Q: The target is a NigD-like C-terminal beta sandwich domain-containing protein from Prolixibacteraceae, possibly just one domain of it: MKRLITMLFLAVVLFSGCQQEDEITFQETGLVVDYAGAGNCGFVIELDNGNRIQPLYYPDDFIFAHGQRVFIEYLELPNVIPSCDKGAACDIKYIEELSCAPFVDLYFSNYDSLARDPVFIHEAFVDGDCLHIKLSYSGGCQAHTIDLARMHPWYVGSSNIPTFEIRHNSNGDLCEAFFTKELRYDLTPLKLEGKTEFVLTAKLTDGEIYNKIFELNY

The starting design is a 94-residue minibinder: MKVEVKEIKEDKEKNRVQIDLLNKDLGKSYTAYAEKDEDGEVDFIVETEDGEKYEFTEEEMVMFLDIHIRENKDDPEVVQQLKDFIKIMLEFAK

Structure prediction before any mutation:
């Protein structure tokens, strides 16, 4: 009994006397935006409160992707000068993906504005309700945009197997720095339509056409 | 989307002109057509292999066919067939 009481006393004293008073964390939701190719920026979280942060440290099992909705718990790092002007440096203590980015439908009105500049695809896979795409392109002198476009069935002759095309707009960027981008797109609209598979297509940097079929994960 | 033109025809029984297309990448067929009803109104329709119909304006159908021309620019026979169908369809719709 005396040894058990002594251990309980030490445990109580340790917990009662050891408050972590130096860590003031913030909790916010926000949008992950990939600023790759805009100076020395990478991923930025645009918080719903109107602030922007740059995650300098974060859980090493989390993969940032453009267009993610996230919940975060974070610390500000006021003594760290960030590499770009797109937000304060922060230490992410907790992060949870709430949803992935919407794809767009390809119509006549947006056919030409969704450019088809080539990409290099490292990998693509279905992860729960999301399509994950890791791709690269050359640039560094202009802003780039990347959309996942669902081609309307009348382009491909079938409504049963939706077809996506990666639409990359380099804005004529002739610079040759190499940028890698993680993208995640919401597949739940296809699930609601009762689809079981889809095709992903893209124009590749080697001049070939990427063309791969995927199964939805129900 | 690389296509093969399977046929361009007038169907007098249905009062329409049509182009039958094959998506060479997926092996799926679809038909673009202009069809007159009994009142002389012209409908512009794309019908998929599984029977779904998509109604366009005349301008939208021209844009649809022009997109196919651009996507197949390295196949001069397909380009010419698509251009010929645009002319046939627009004359039919007058």
């Amino acid at each position: 009994m005396k040894r058990l009481i002594t251990m309980l006393f030490l445990a109580v004293v340790l917990f009662s006397g050891c408050q972590q008073e130096d860590e003031i964390t913030f909790q916010e939701t926000g949008l992950v935006v990939d600023y790759a190719g805009a100076g020395n920026c990478g991923f930025v979280i645009e918080l719903d409160n109107g602030n922007r942060i740059q995650p300098l440290y974060y859980p090493d099992d989390f993969i940032f992707a453009h267009g993610q909705r996230v919940f975060i718990e974070y610390l500000e790092l006021p003594n760290v000068i960030p590499s770009c002007d797109k937000g304060a440096a922060c230490d992410i203590k907790y992060i949870e993906e709430l949803s992935c980015a919407p794809f767009v439908d390809l119509y006549f009105s947006n056919y030409d504005s969704l450019a088809r500049d080539p990409v290099f695809i490292h990998e693509a896979f279905v992860d729960g309700d999301c399509l994950h795409i890791k791709l690269s392109y050359s640039g560094g002198c202009q802003a780039h945009t990347i959309d996942l476009a669902r081609m309307h069935p009348w382009y491909v002759g079938s409504s049963n197997i939706p077809t996506f095309e990666i639409r990359h707009n380099s804005n004529g960027d002739l610079c040759e720095a190499f940028f890698t981008k993680e993208l995640r797109y919401d597949l739940t609209p296809l699930k609601l339509e009762g689809k079981t598979e889809f095709v992903l297509t893209a124009k590749l940097t080697d001049g070939e056409i990427y063309n791969k079929i995927f199964e939805l994960n129900y | 989307m690389k296509v093969e033109v399977k046929e361009i025809k007038e169907d007098k029984e249905k009062n329409r002109v049509q182009i039958d297309l094959l998506n060479k990448d997926l092996g799926k067929s679809y038909t673009a057509y202009a069809e007159k009803d009994e009142d002389g109104e012209v409908d512009f329709i794309v019908e998929t292999e599984d029977g779904e119909k998509y109604e366009f304006t005349e301008e939208e159908m021209v844009m649809f066919l022009d997109i196919h021309i651009r996507e197949n620019k390295d196949d001069p026979e397909v380009v010419q067939q698509l251009k010929d169908f645009i002319k046939i369809m627009l004359e039919f719709a007058k």

How does it sit?

A: All structures and binding effects here are predictions, not measurements. Residues numbered above 100 are the target's, and the rest are the binder's. The binder's first helix lies against F108, Y111, W154 and Y155, with salt bridges to D112 and R116. Its strands and loops meet the stretch from H152 to N160.

Q: Y30, in strand 3, touches Y155, V156 and G157 and hydrogen-bonds to the Y155 backbone. Is Y30F predicted to outperform the starting design?

A: Yes, and it becomes the running best. F30 touches only G157, while M1 gains a backbone hydrogen bond to Y155 and L26 reaches V199. Removing the hydroxyl may let these neighbors settle more favorably.

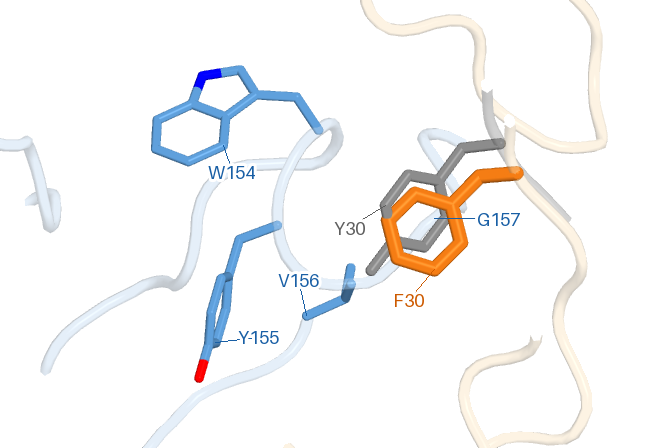
Y30F near target W154 to G157, with the old side chain gray, the new one orange and target residues blue. Throughout, dashed lines are the polar contacts of just the one model drawn; the text counts only contacts that most of the models share.

Q: Loop residue L26 rests on V199, and E49, in another loop, makes a backbone hydrogen bond with G157. Does L26F/E49V compromise predicted binding?

A: Yes, so the pair is dropped. F26 moves onto M151, V156, T163 and T201, and V49 keeps the backbone bond, but M1 loses its bond to Y155. This round alone cannot separate the swaps.

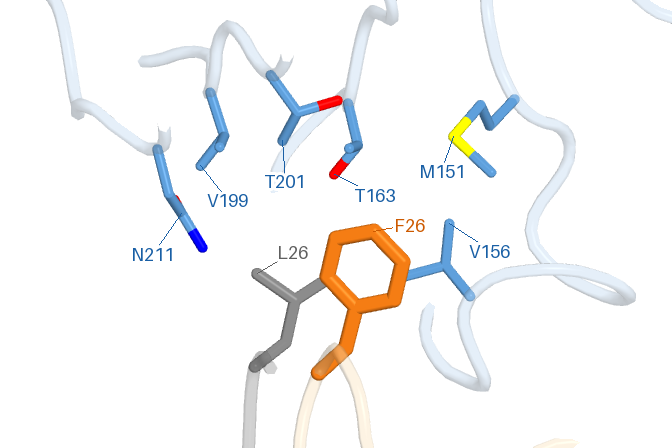
L26F with target M151, V156, T163, V199, T201 and N211.

Q: L22, in strand 2, has no lasting contact with the target. Is L22K modelled as better, worse or the same?

A: About the same, and it is not kept. The lysine also stays clear of the target, which probably explains the indifference.

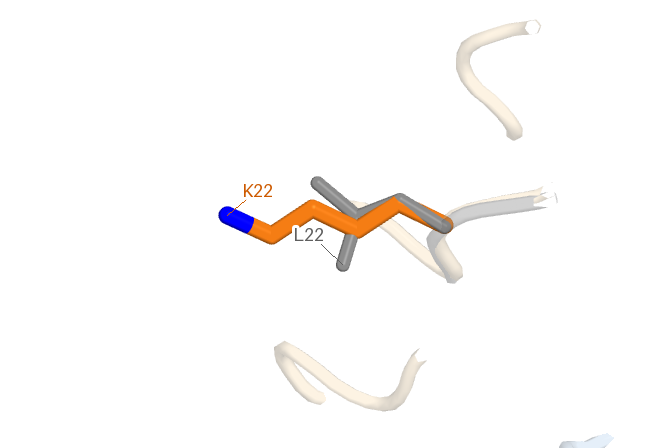
L22K, with no target residue near enough to draw.

Q: R70, in the first helix, forms a salt bridge with D112. True or false: R70K would boost predicted affinity.

A: False; it stays about level, and R70 remains. Lysine makes the same bridge, so either positive side chain seems to serve.

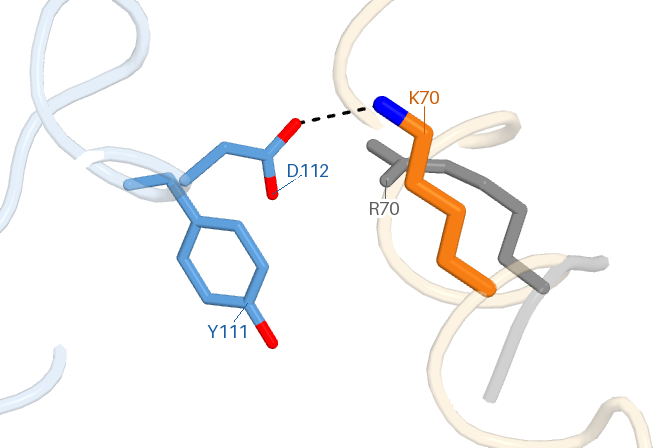
R70K beside target Y111 and D112.

Q: In that helix, M63 touches F108, and F64 touches F108 and W154. Is computed binding preserved in M63V/F64N?

A: No, it is reduced, and both are discarded. V63 still meets F108, but N64 retains only W154, which Y54 stops touching. Smaller side chains, one of them polar, probably cover this aromatic patch less well.

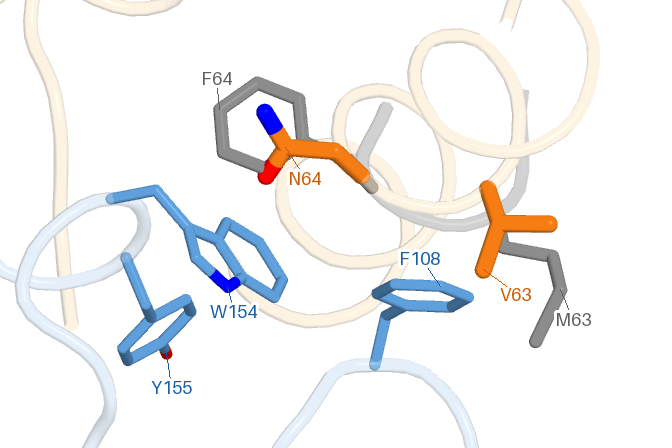
M63V/F64N with target F108, W154 and Y155.

Q: L26 sits on V199, and K28, in strand 3, on S158. Is L26F/K28Y predicted to outperform the running best?

A: It is, and both swaps carry forward. F26 spans V156, T163 and V199, while Y28 lies along V156, G157 and S158. Broader nonpolar contact may explain the gain. Since L26F appears here too, E49V becomes the likelier cause of the earlier loss.

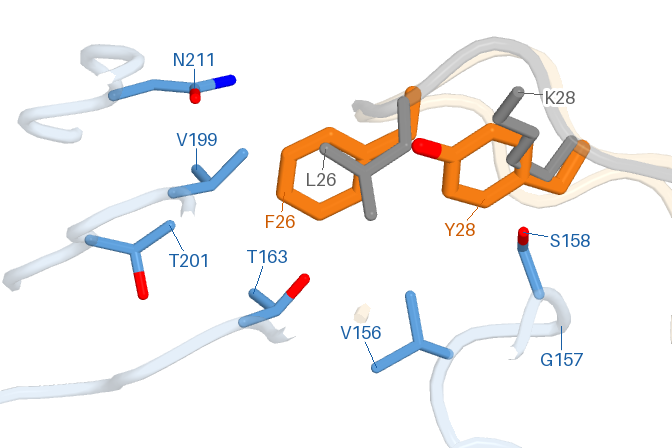
L26F/K28Y with target V156 to S158, T163, V199, T201 and N211.

Q: M1 touches M151 and Y155, bonding to the latter through the backbone. F56, in strand 5, contacts F108 and W154. Does M1E/F56L compromise modelled binding?

A: Yes, severely, so neither stays. E1 loses M151, L56 loses W154, and both F64 and I67 come off F108. Weaker packing on the aromatic patch and a new charge near nonpolar surface could each contribute.

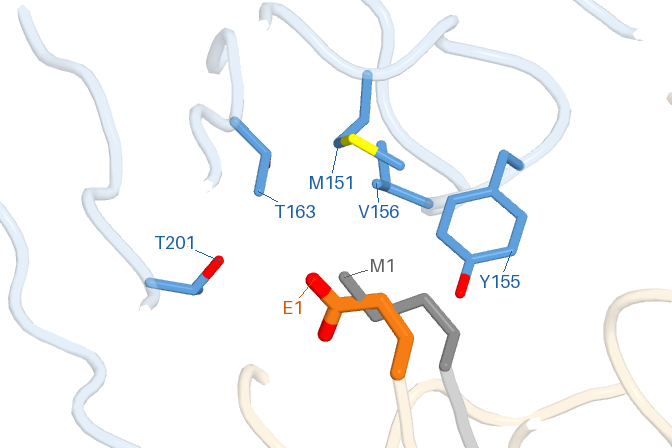
M1E with target M151, Y155, V156, T163 and T201.

Q: T48, in strand 4, touches P153, G157 and S158, and M63 touches F108. Is T48M/M63F predicted to be better, worse or the same?

A: Far worse, and it is set aside. M48 meets W154 and G157, and F63 adds Y111, but the backbone bond between E49 and G157 disappears. The extra bulk of either swap may push the surfaces out of register.

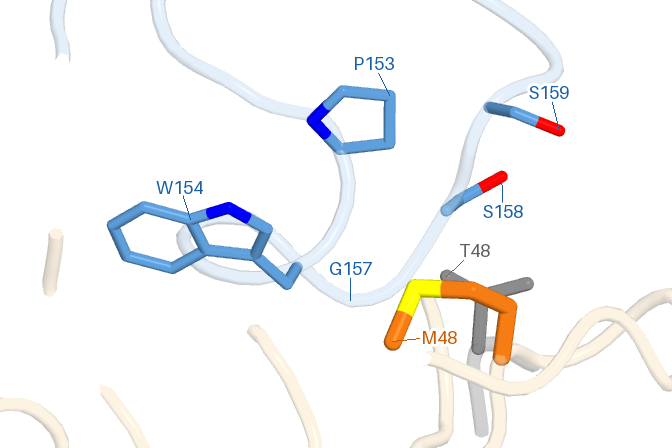
T48M with target P153, W154 and G157 to S159.

Q: Loop residue D25 grazes N211, and F26 covers V156, T163 and V199. True or false: D25S/F26K would raise computed affinity.

A: False; it falls, and the running best stands. S25 still only brushes N211, while K26 keeps just V199. Replacing a ring with a charged chain on this largely nonpolar surface is the likelier cause, though it is not isolated.

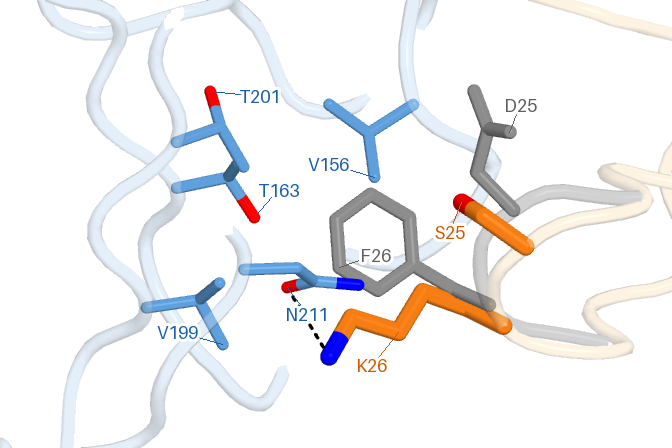
D25S/F26K with target V156, T163, V199, T201 and N211.

Q: F26 covers that same surface, and F30 touches G157. Is predicted binding preserved in F26S/F30L?

A: No, it drops, and the swaps are not kept. The binder shifts position: S26 merely skims G157, L30 meets F108 and W154, and N23 trades its bond to the V156 backbone for one to W154. Losing either ring could have loosened the original fit.

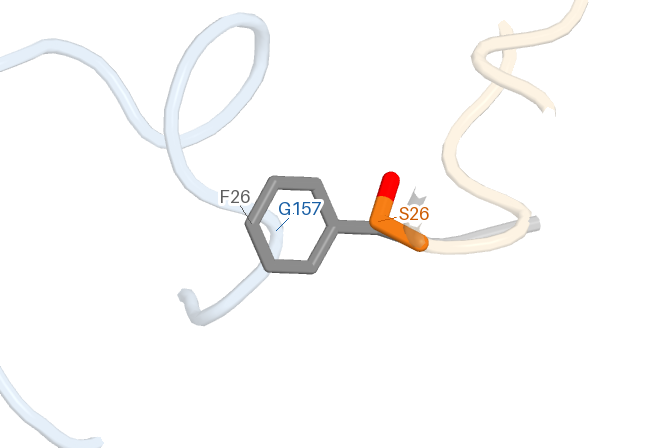
F26S near target G157, with the old binder overlaid on the new pose.

Q: E71, in the first helix, touches and hydrogen-bonds to Y111 and forms a salt bridge with R116. Is E71D expected to outperform the running best?

A: No, it is about on par, so E71 stays. Aspartate keeps both polar links and adds a hydrogen bond to Y155, suggesting that either acid fits.

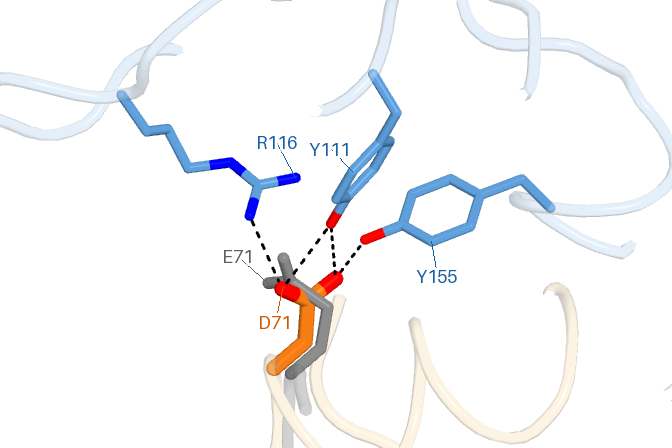
E71D with target Y111, R116 and Y155.

Q: Y28 lies along V156, G157 and S158. Does Y28A compromise predicted binding?

A: No, it roughly matches the running best, which keeps Y28. Alanine touches only G157, so the ring appears dispensable. That points to F26 as the main source of the L26F/K28Y gain.

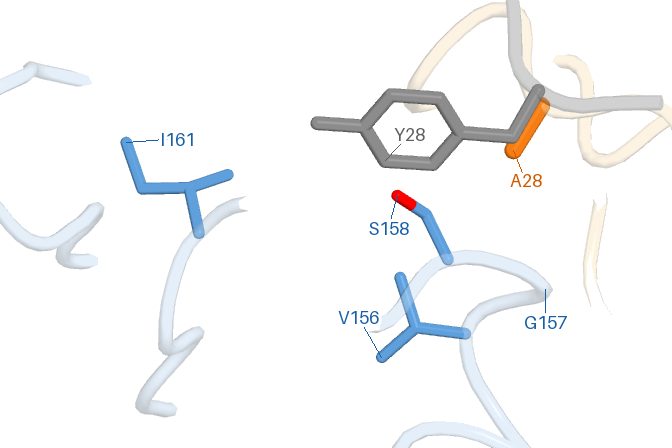
Y28A with target V156 to S158 and I161.

Q: F26 rests on V156, T163 and V199, and M63 on F108. Is F26E/M63A computed to be better, worse or the same?

A: Much worse, and both are dropped. E26 exchanges its packing for a hydrogen bond to N211, A63 still touches F108, and M1 loses its bond to Y155. A charge at 26 probably fits poorly, though shrinking 63 may also cost something.

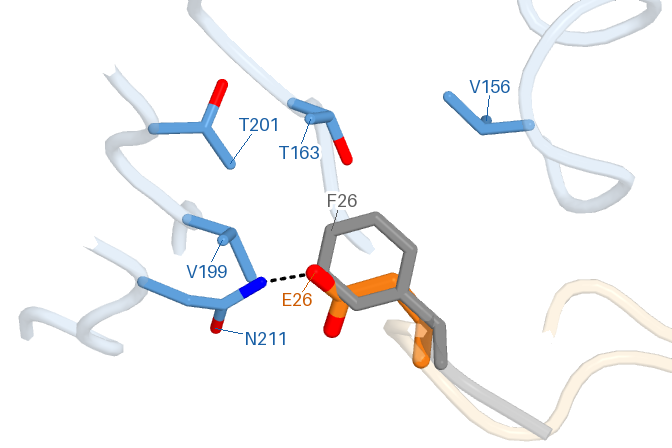
F26E with target V156, T163, V199, T201 and N211.

Q: E49 holds G157 through a backbone hydrogen bond. True or false: E49F would boost predicted affinity.

A: False; it goes down, so E49 remains. F49 keeps the bond and adds contact with S158, while Y28 loses V156. The contacts don't clearly explain the loss, but together with E49V it hints that this loop position dislikes hydrophobic side chains.

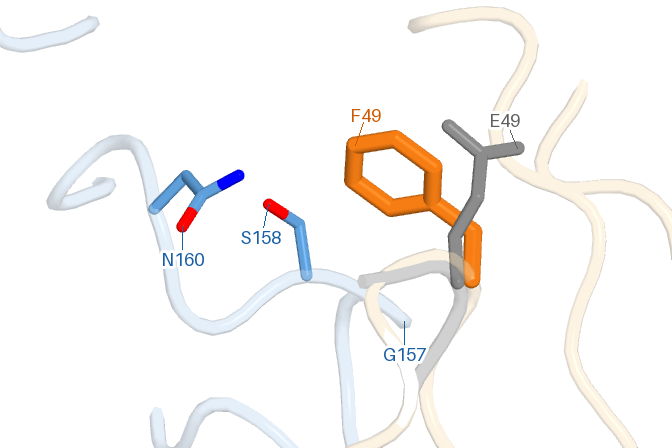
E49F with target G157, S158 and N160.

Q: T48 touches P153, G157 and S158, and H68, in the first helix, leans on Y155. Is modelled binding preserved in T48V/H68K?

A: Preserved and improved, making this the running best. V48 keeps G157 and S158, and K68 hydrogen-bonds to the Y155 backbone. E71 gains a bond to Y155 but loses its bridge to R116, and M1 loses its backbone bond. Valine keeps threonine's size without the hydroxyl, and lysine can reach a backbone carbonyl; either might account for the gain.

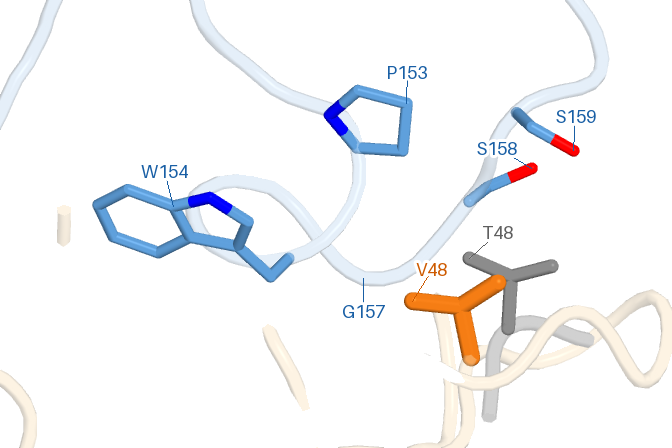
T48V with target P153, W154 and G157 to S159.

Q: F26 now contacts V199, T201 and N211. Is F26M predicted to outperform the running best?

A: No, it is about level, and F26 is retained. Methionine covers V156, T163 and V199, suggesting that a long nonpolar side chain can stand in for the ring.

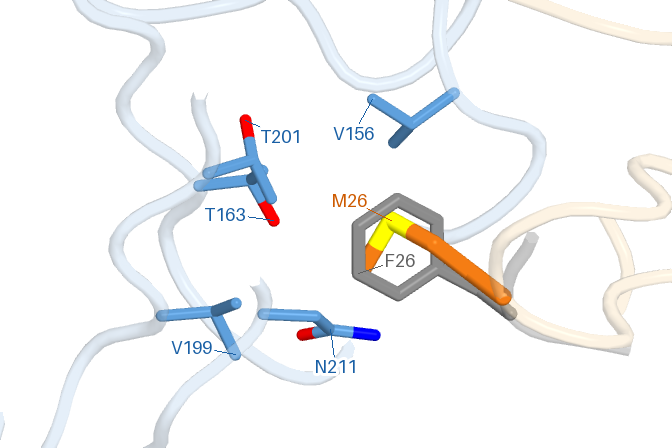
F26M with target V156, T163, V199, T201 and N211.

Q: Which design is best overall?

A: The one carrying L26F/K28Y/Y30F/T48V/H68K. It is predicted to bind far better than the start, with a confidently modelled interface.

Its sequence is: MKVEVKEIKEDKEKNRVQIDLLNKDFGYSFTAYAEKDEDGEVDFIVEVEDGEKYEFTEEEMVMFLDIKIRENKDDPEVVQQLKDFIKIMLEFAK

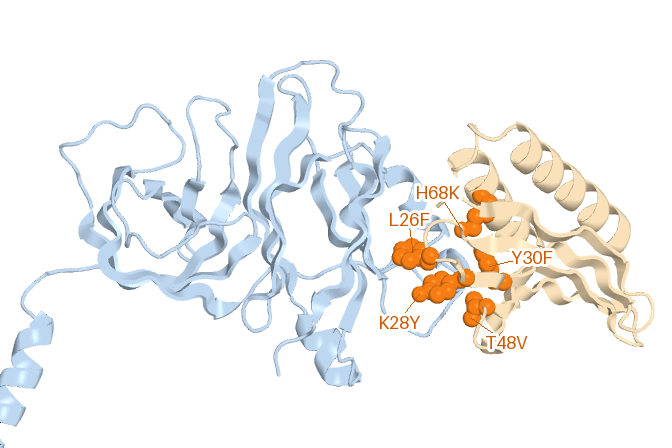
The whole final complex, with the target pale blue, the binder pale orange and side chains that differ from the start as orange spheres.

Q: What does this target want from a binder?

A: The predictions favor hydrophobic cover over F108, W154 and Y155, supplied by V46, Y54, F56, M63, F64 and I67. They also favor phenylalanine or methionine at 26, facing the surface around V199, and phenylalanine over tyrosine at 30. Valine at 48 and lysine at 68 do well as a pair.

Around that core, N23, E49 and D50 hydrogen-bond to the backbone of V156, G157 and S159, respectively. Either arginine or lysine at 70 suits D112, and either acid at 71 suits Y111. Positions 22 and 28 look tolerant.

The predictions argue against charged or small polar residues at 26, hydrophobic ones at 49, smaller side chains at 56 or 64, a negative charge at 1, and added bulk at 48 and 63. Apart from E49F, these warnings rest on paired swaps, so each position's share is uncertain.